# Fitting a minibinder to an Akkermansia UPF0102 protein

A tryptophan on a strand of the target, UPF0102 protein H9862_00275 from Akkermansia, marks this site. Several arginines and the hydrophobic face of a helix complete it. The binder is a 63-residue minibinder. All structures and binding changes here are computed, and none is measured in the lab.

Target sequence: MHRWRCPWSSEETPDRRRLGRYGELVAASWLRARGMKVLRRNFRWGRSGELDLVCRDGDTLVFVEVKSLSTERFGAPSQHVDVRKRRMLRCGAVKWMSLLGWRVSFRFDVVEVTLAGGKRPQVTYCPHAFSLREGDVSRSSEPR

Starting binder: MFPKFKSSEEAQKYLYRRVISLPEEEREEYLEELKEYAKDDPELMEVYENVKVIYEFHRDILR

Co-folded model of the target and the binder:
Amino acid sequence: MHRWRCPWSSEETPDRRRLGRYGELVAASWLRARGMKVLRRNFRWGRSGELDLVCRDGDTLVFVEVKSLSTERFGAPSQHVDVRKRRMLRCGAVKWMSLLGWRVSFRFDVVEVTLAGGKRPQVTYCPHAFSLREGDVSRSSEPR
Amino acid sequence: MFPKFKSSEEAQKYLYRRVISLPEEEREEYLEELKEYAKDDPELMEVYENVKVIYEFHRDILR
């Protein structure tokens, strides 16, 4: 059972960097508890590929986007990752797969973490949240 | 010896391929040399970390 509590009060709203940092730590801990290995946090490939978490699920690479929320506001949990962010995630994944010769299964997951002050984190896990699209590997033979 | 690179992307690609081309026993030593070379350069240290993590995955899952 996860015993971590937000270090701020229920009346405080942390800045985005603090919120994101704590959300990533919670997500990593949560994924480890489910048997995944967290290989790298905040993987950056120059300016073109950024991955919040790179994980391993058995023999599968898992590229994880972490969405951090500061409030328990009502609304359907959103697994939506905006178009620019998806492109960066796919770019980072393509760089990994290119070096590995595309000989590895991989997927993209989203973990949504709600960090309401004074409360335990709430985690929504969205495995297989999206996939590569035809244009994401355009540097080979696709339209430029 | 470590070449000059135009970008972090080029450095990571070259250095990873260099590591994989070495005999397995020499790979860890090469990575240690790269780490020492990069210790005072944050951009190059990030290159090292990226190469290392991809190499470790390759070592553990592929061959």

The binder's helix 1 lies against target W45, K95 and L99, while its helix 3 runs from target R40 and F43 across W96 and L100 to R56 and D59. Each round mutates the running best, initially the starting binder.

## Round 1

Binder V53 and I54, on helix 3, both touch target F43 and W96, while R63, in the terminal loop, has no stable partner. How does V53→I, I54→Q and R63→E compare with the starting binder?

Result: It is predicted to perform far worse and is set aside. No reliable pose emerges. Polar glutamine may suit this hydrophobic patch poorly, but the mutations cannot be separated.

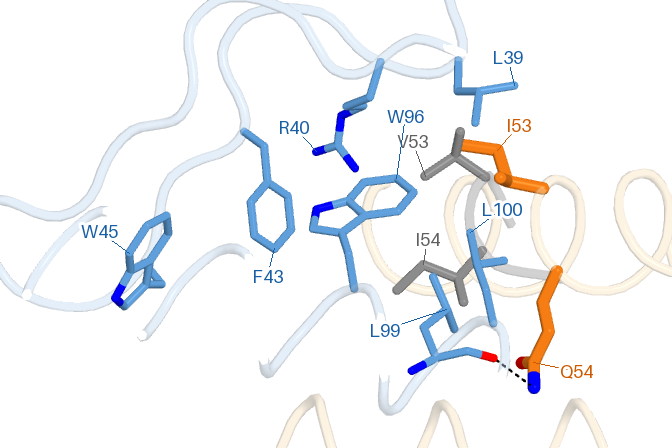
I54→Q and V53→I near target F43, W45 and W96, with old side chains gray, new ones orange and target residues blue. Here and below, any dashes link polar atoms that lie close in one sampled model; the text counts only contacts that most of the models share.

## Round 2

On binder helix 3, E46 grazes target R44, V53 rests on L39, R40, F43 and W96, and I61 meets R56 and D59. Does E46→S, V53→M and I61→H tighten predicted binding?

Result: No, modelled binding is much weaker, so the starting binder stays. Binder M53 keeps valine's partners, S46 only brushes target R40, and H61 loses R56. Binder I54 and F57 lose target L100 and W96 respectively, suggesting disturbed hydrophobic packing.

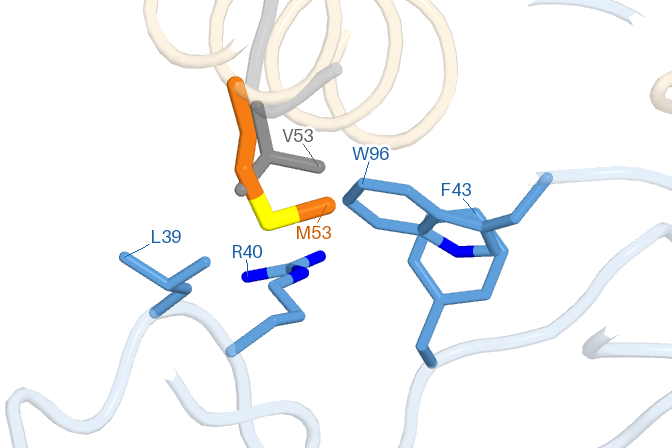
V53→M beside target L39, R40, F43 and W96.

## Round 3

Binder Q12, on helix 1, lies against target W45. After Q12→L, does predicted binding go down?

Result: No, the prediction goes up, and this becomes the running best. Leucine still touches target W45, and binder E9 gains a backbone hydrogen bond to that residue. A nonpolar side chain probably suits the broad indole ring better than an amide does.

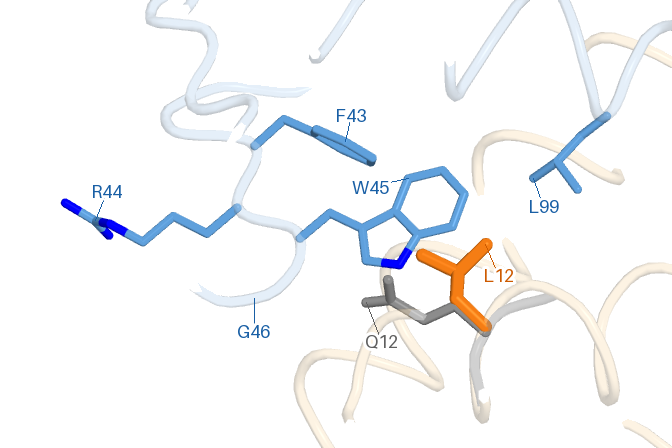
Q12→L near target F43, W45 and L99.

## Round 4

Binder L12 touches target W45. On helix 3, N50 hydrogen-bonds to target R40 and the R44 backbone, and L62 contacts L100, R103 and V104. Do L12→F, N50→M and L62→F improve predicted affinity?

Result: No, computed affinity drops sharply, and all are discarded. Binder F12 and M50 reach additional hydrophobic surface, but methionine cannot make asparagine's hydrogen bonds. Binder F62 only skims target V104, and E9 leaves W45. The added packing apparently fails to repay these losses.

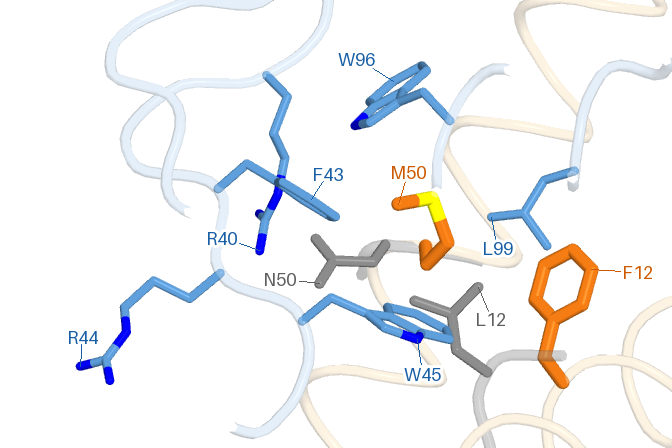
N50→M and L12→F near target R40, F43, R44 and W45.

## Round 5

Binder I61, late in helix 3, sits against target R56 and D59. Would you expect I61→V to help engagement?

Result: Yes, it is predicted to help and is carried forward. Valine keeps both partners. Far away, binder E9 trades its backbone bond to target W45 for a hydrogen bond to S48 and packing against K95. A smaller side chain may let the binder settle differently, though the local contacts do not explain the gain.

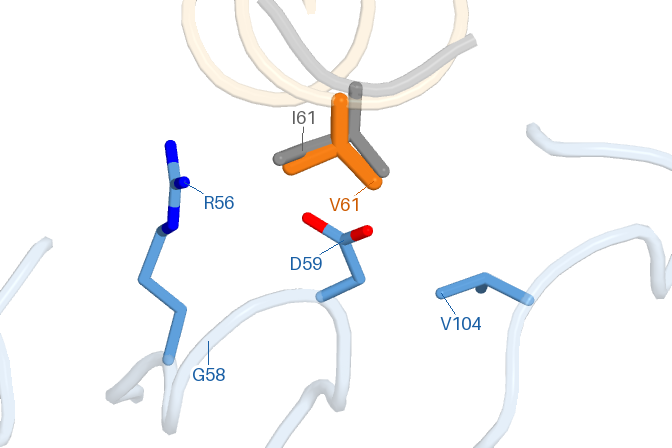
I61→V beside target R56 and D59.

## Round 6

On binder helix 1, K13 is near the like-charged target K95, and Y16 touches L99. Binder V61 meets target R56 and D59. How does K13→L, Y16→F and V61→L compare with the running best?

Result: It is predicted to underperform and is dropped. Binder F16 keeps target L99, L13 makes only glancing contacts, and L61 exchanges R56 for V104. Binder E9 loses its bond to target S48. Removing a likely repulsion is evidently not enough in this combination.

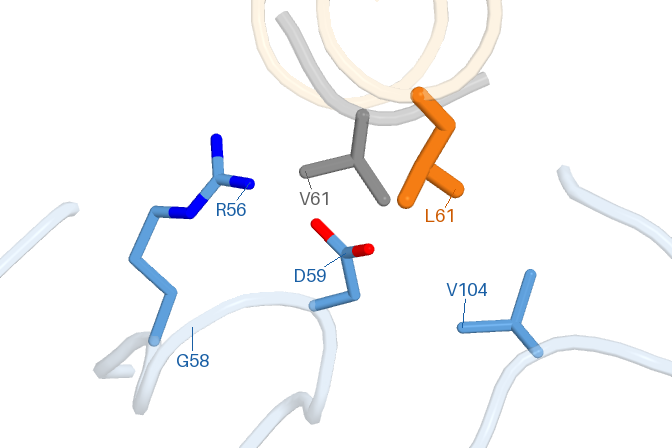
V61→L near target R56, D59 and V104.

## Round 7

Binder E9, on helix 1, bonds to target S48 and K95, with K13 nearby. Binder F57, on helix 3, nestles among target L39, R56, L61, W96, L100 and V104. Does E9→Y, K13→R and F57→D tighten predicted binding?

Result: No, modelled binding is far weaker, and the running best stands. Binder Y9 merely rests on target K95, and R13 on L99. Binder D57 forms a salt bridge with target R56 but abandons most of the hydrophobic pocket, probably a poor exchange.

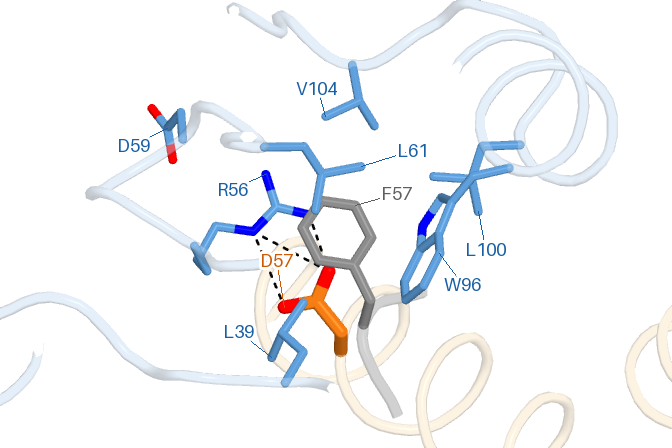
F57→D among target L39, R56, L61, W96 and L100.

## Round 8

On binder helix 1, R17 grazes target L99 and V19 has no stable partner. Binder V61 touches target R56 and D59. After R17→K, V19→L and V61→F, does predicted binding go down?

Result: Yes, the prediction falls steeply, so none is kept. Binder K17 and L19 make no lasting target contact, F61 keeps valine's partners, and E9 loses its S48 bond. Extra bulk at binder position 61 may be unwelcome, but the contacts leave the size of the drop unexplained.

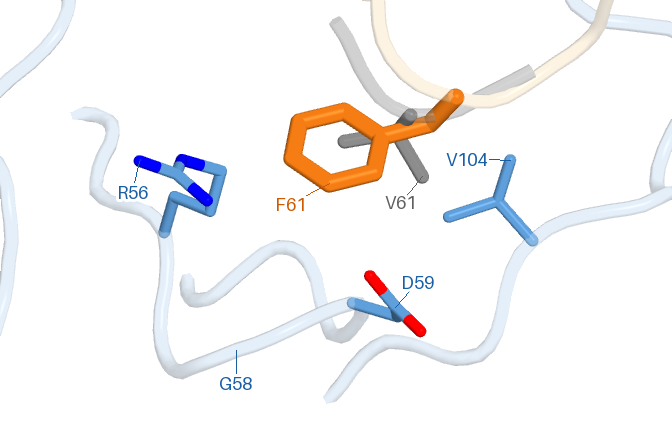
V61→F beside target R56 and D59.

## Round 9

Binder L12 touches target F43 and W45, E46 forms a salt bridge with R44, and F57 fills its pocket. Do L12→H, E46→K and F57→R improve predicted affinity?

Result: No, the design fares far worse in the prediction and is discarded. It has no dependable pose. Adding positive charges near target R44 and R56 while removing hydrophobic side chains could plausibly hurt in several places.

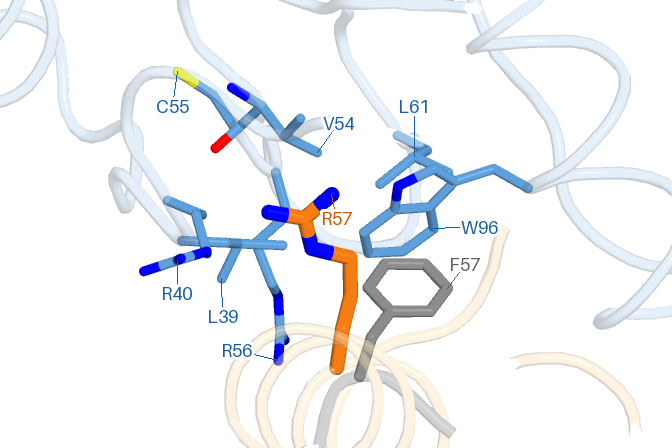
F57→R, superimposed on the earlier design's pose, near target L39, R56, L61 and W96.

## Round 10

Binder K13 is near target K95, E46 pairs with R44, and V53 rests on L39, R40 and W96. Would you expect K13→T, E46→N and V53→P to help engagement?

Result: Yes, the set is predicted to help and becomes the running best. Binder T13 hydrogen-bonds to target K95, N46 bonds to R40 and the R44 backbone, and P53 keeps valine's partners, although proline often strains helices. Binder E9 leaves target K95 and bonds to W45 and the R47 backbone. Relieved repulsion and new hydrogen bonds may contribute, but no mutation earns individual credit.

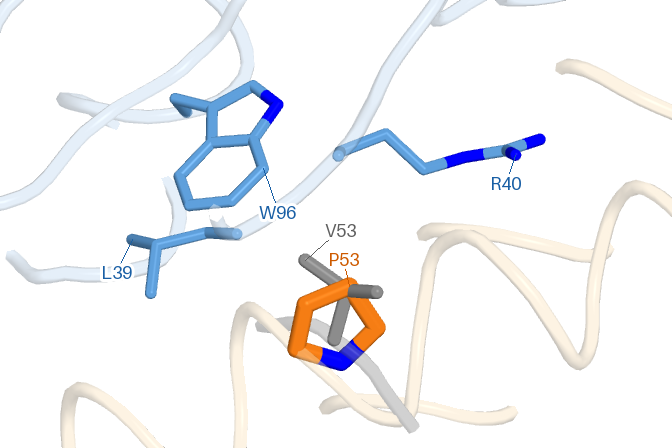
V53→P beside target L39, R40 and W96.

## Round 11

Binder L12 now contacts target F43, W45, K95 and L99. How does L12→I compare with the running best?

Result: It is predicted to do far worse, so leucine stays. Isoleucine retains only target W45, and binder E9 loses its backbone bonds with W45 and R47. These side chains are isomers, so shape probably matters: branching next to the backbone seems to limit isoleucine's reach.

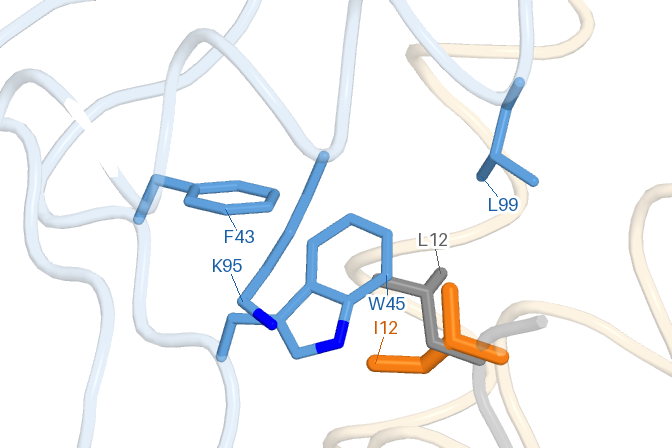
L12→I among target F43, W45, K95 and L99.

## Round 12

Binder L62, at the end of helix 3, touches target L100 and R103. Does L62→Y tighten predicted binding?

Result: No, modelled binding is essentially unchanged, and leucine is retained. Tyrosine keeps both partners, reaches target V104 and hydrogen-bonds to the L100 backbone. At this edge of the interface, the additions may only offset the cost of accommodating a ring.

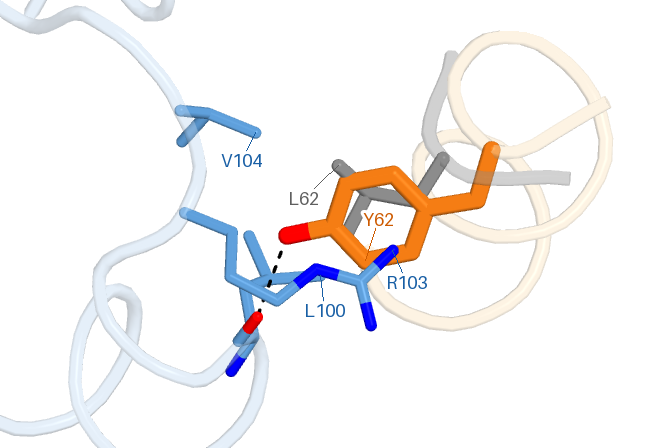
L62→Y near target L100, R103 and V104.

## Round 13

Binder I54 lies against target W96, L99 and L100. After I54→V, does predicted binding go down?

Result: Yes, the prediction declines, and isoleucine stays. Valine has the same partners but, one carbon smaller, probably fills the space less well. Binder E9 also loses its backbone bonds with target W45 and R47, hinting at a wider shift.

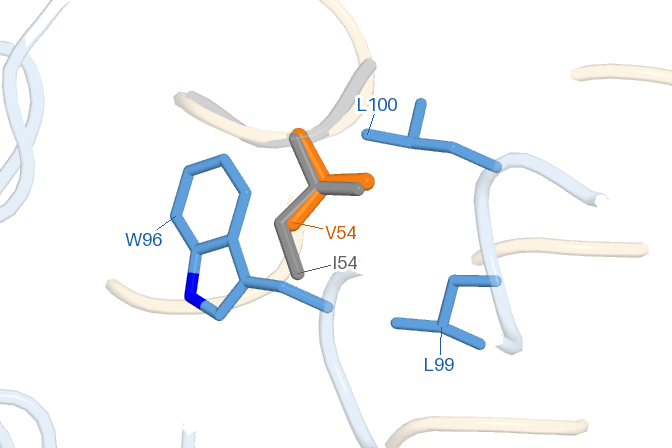
I54→V beside target W96, L99 and L100.

## Round 14

Binder L12 spans target F43, W45, K95 and L99, Y16 touches L99, and F57 contacts R56, L61, L100 and V104. Do L12→I, Y16→V and F57→E improve predicted affinity?

Result: No, the prediction is far poorer, and the set is dropped. No trustworthy pose is found. L12→I is already costly alone, and losing the aromatic rings may compound it.

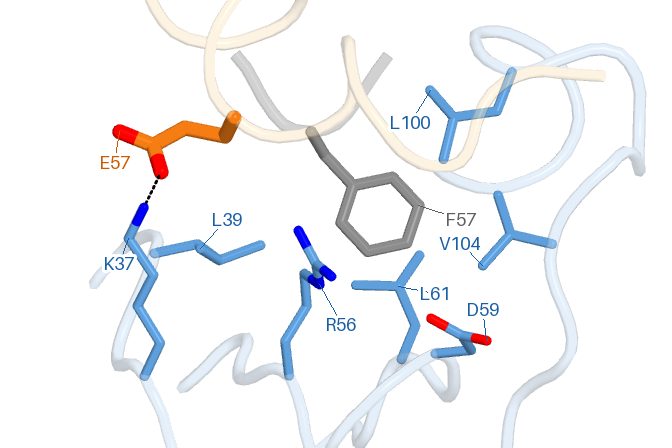
F57→E near target R56, L61, L100 and V104.

## Round 15

Binder Y16 touches target L99, R18 on helix 1 has no stable partner, and N46 bonds to target R40 and the R44 backbone. Would you expect Y16→F, R18→I and N46→E to help engagement?

Result: No, they are predicted to hinder it and are not kept. Binder F16 holds target L99, I18 stays uninvolved, and E46 merely brushes R40. The salt bridge from binder E43 to target R44 also disappears. Asparagine's lost hydrogen bonds are a plausible cause, though untested alone.

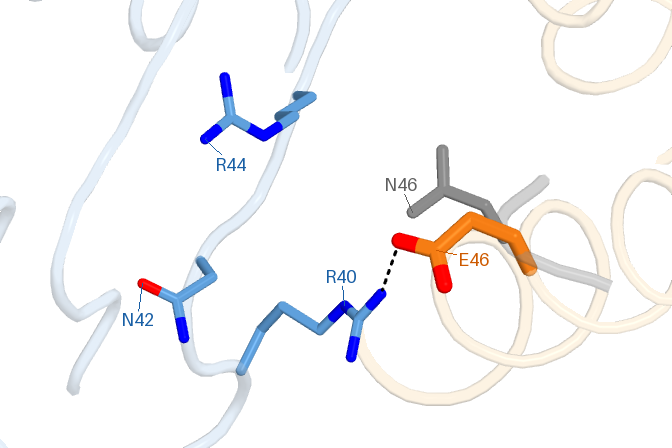
N46→E near target R40, N42 and R44.

## Round 16

Binder L12 sits among target F43, W45, K95 and L99. How does L12→M compare with the running best?

Result: It is predicted to underperform, so leucine remains. Methionine keeps target F43, W45 and K95 but misses L99, and binder E9 loses its backbone bonds with W45 and R47. A flexible, unbranched chain seems to fill this space less snugly than leucine's forked tip.

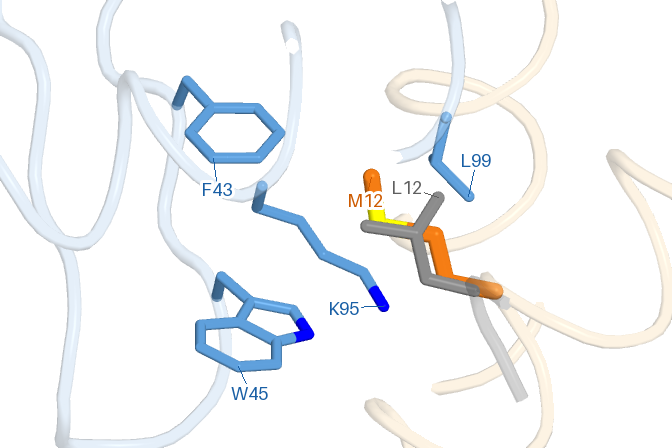
L12→M among target F43, W45, K95 and L99.

## Round 17

Binder E9 hydrogen-bonds with target W45, R47 and S48, F57 occupies its pocket, and V61 meets R56 and D59. Does E9→A, F57→E and V61→I tighten predicted binding?

Result: No, the design is predicted to be far worse and is set aside. No convincing pose appears. Alanine cannot make side-chain hydrogen bonds, glutamate brings charge into a mostly hydrophobic pocket, and isoleucine undoes round 5. Any of these may contribute.

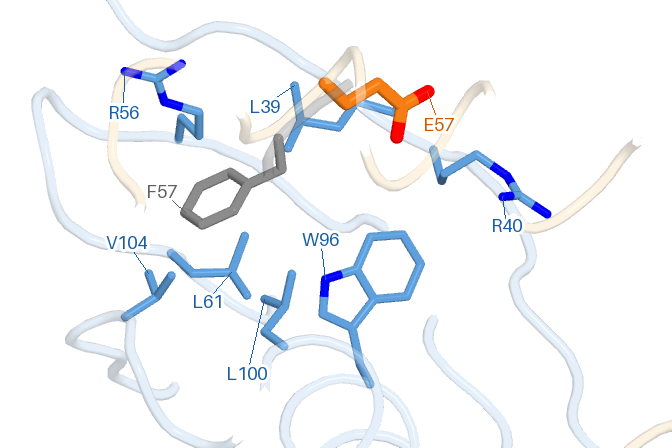
F57→E near target L39, R56, L61, L100 and V104.

## What this target wants

The best design comes from round 10 and carries Q12→L, K13→T, E46→N, V53→P and I61→V. Its modelled interface is confident, and it is predicted to bind far better than the starting binder.

Final binder: MFPKFKSSEEALTYLYRRVISLPEEEREEYLEELKEYAKDDPELMNVYENVKPIYEFHRDVLR

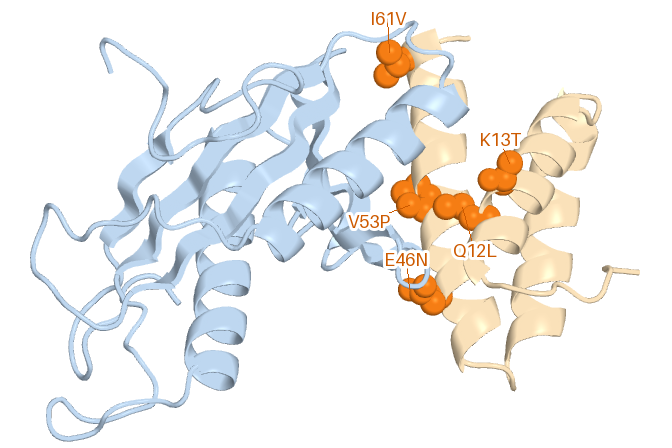
The whole final complex, with the target pale blue, the binder pale orange and side chains that differ from the start shown as orange spheres.

The predictions favor carefully sized hydrophobic side chains. Single mutations support leucine at binder position 12, against target F43, W45, K95 and L99, and isoleucine at 54, against W96, L99 and L100. They also support compact valine at binder position 61, while 62 accepts leucine or tyrosine.

Evidence from combined mutations is less certain. It favors phenylalanine at binder position 57, in the pocket by target L61, L100 and V104, and allows proline at 53. Around this core, the best model uses hydrogen-bonding side chains: binder E9 at target W45 to S48, T13 at K95, and N46 and N50 at R40 and the R44 backbone. Binder E43 and D60 add salt bridges to target R44 and R56.

On the binder, the predictions argue against isoleucine or methionine at 12 and against shrinking 54. More tentatively, they discourage charge at 57, bulk at 61 and giving up the hydrogen bonds at 9, 46 and 50.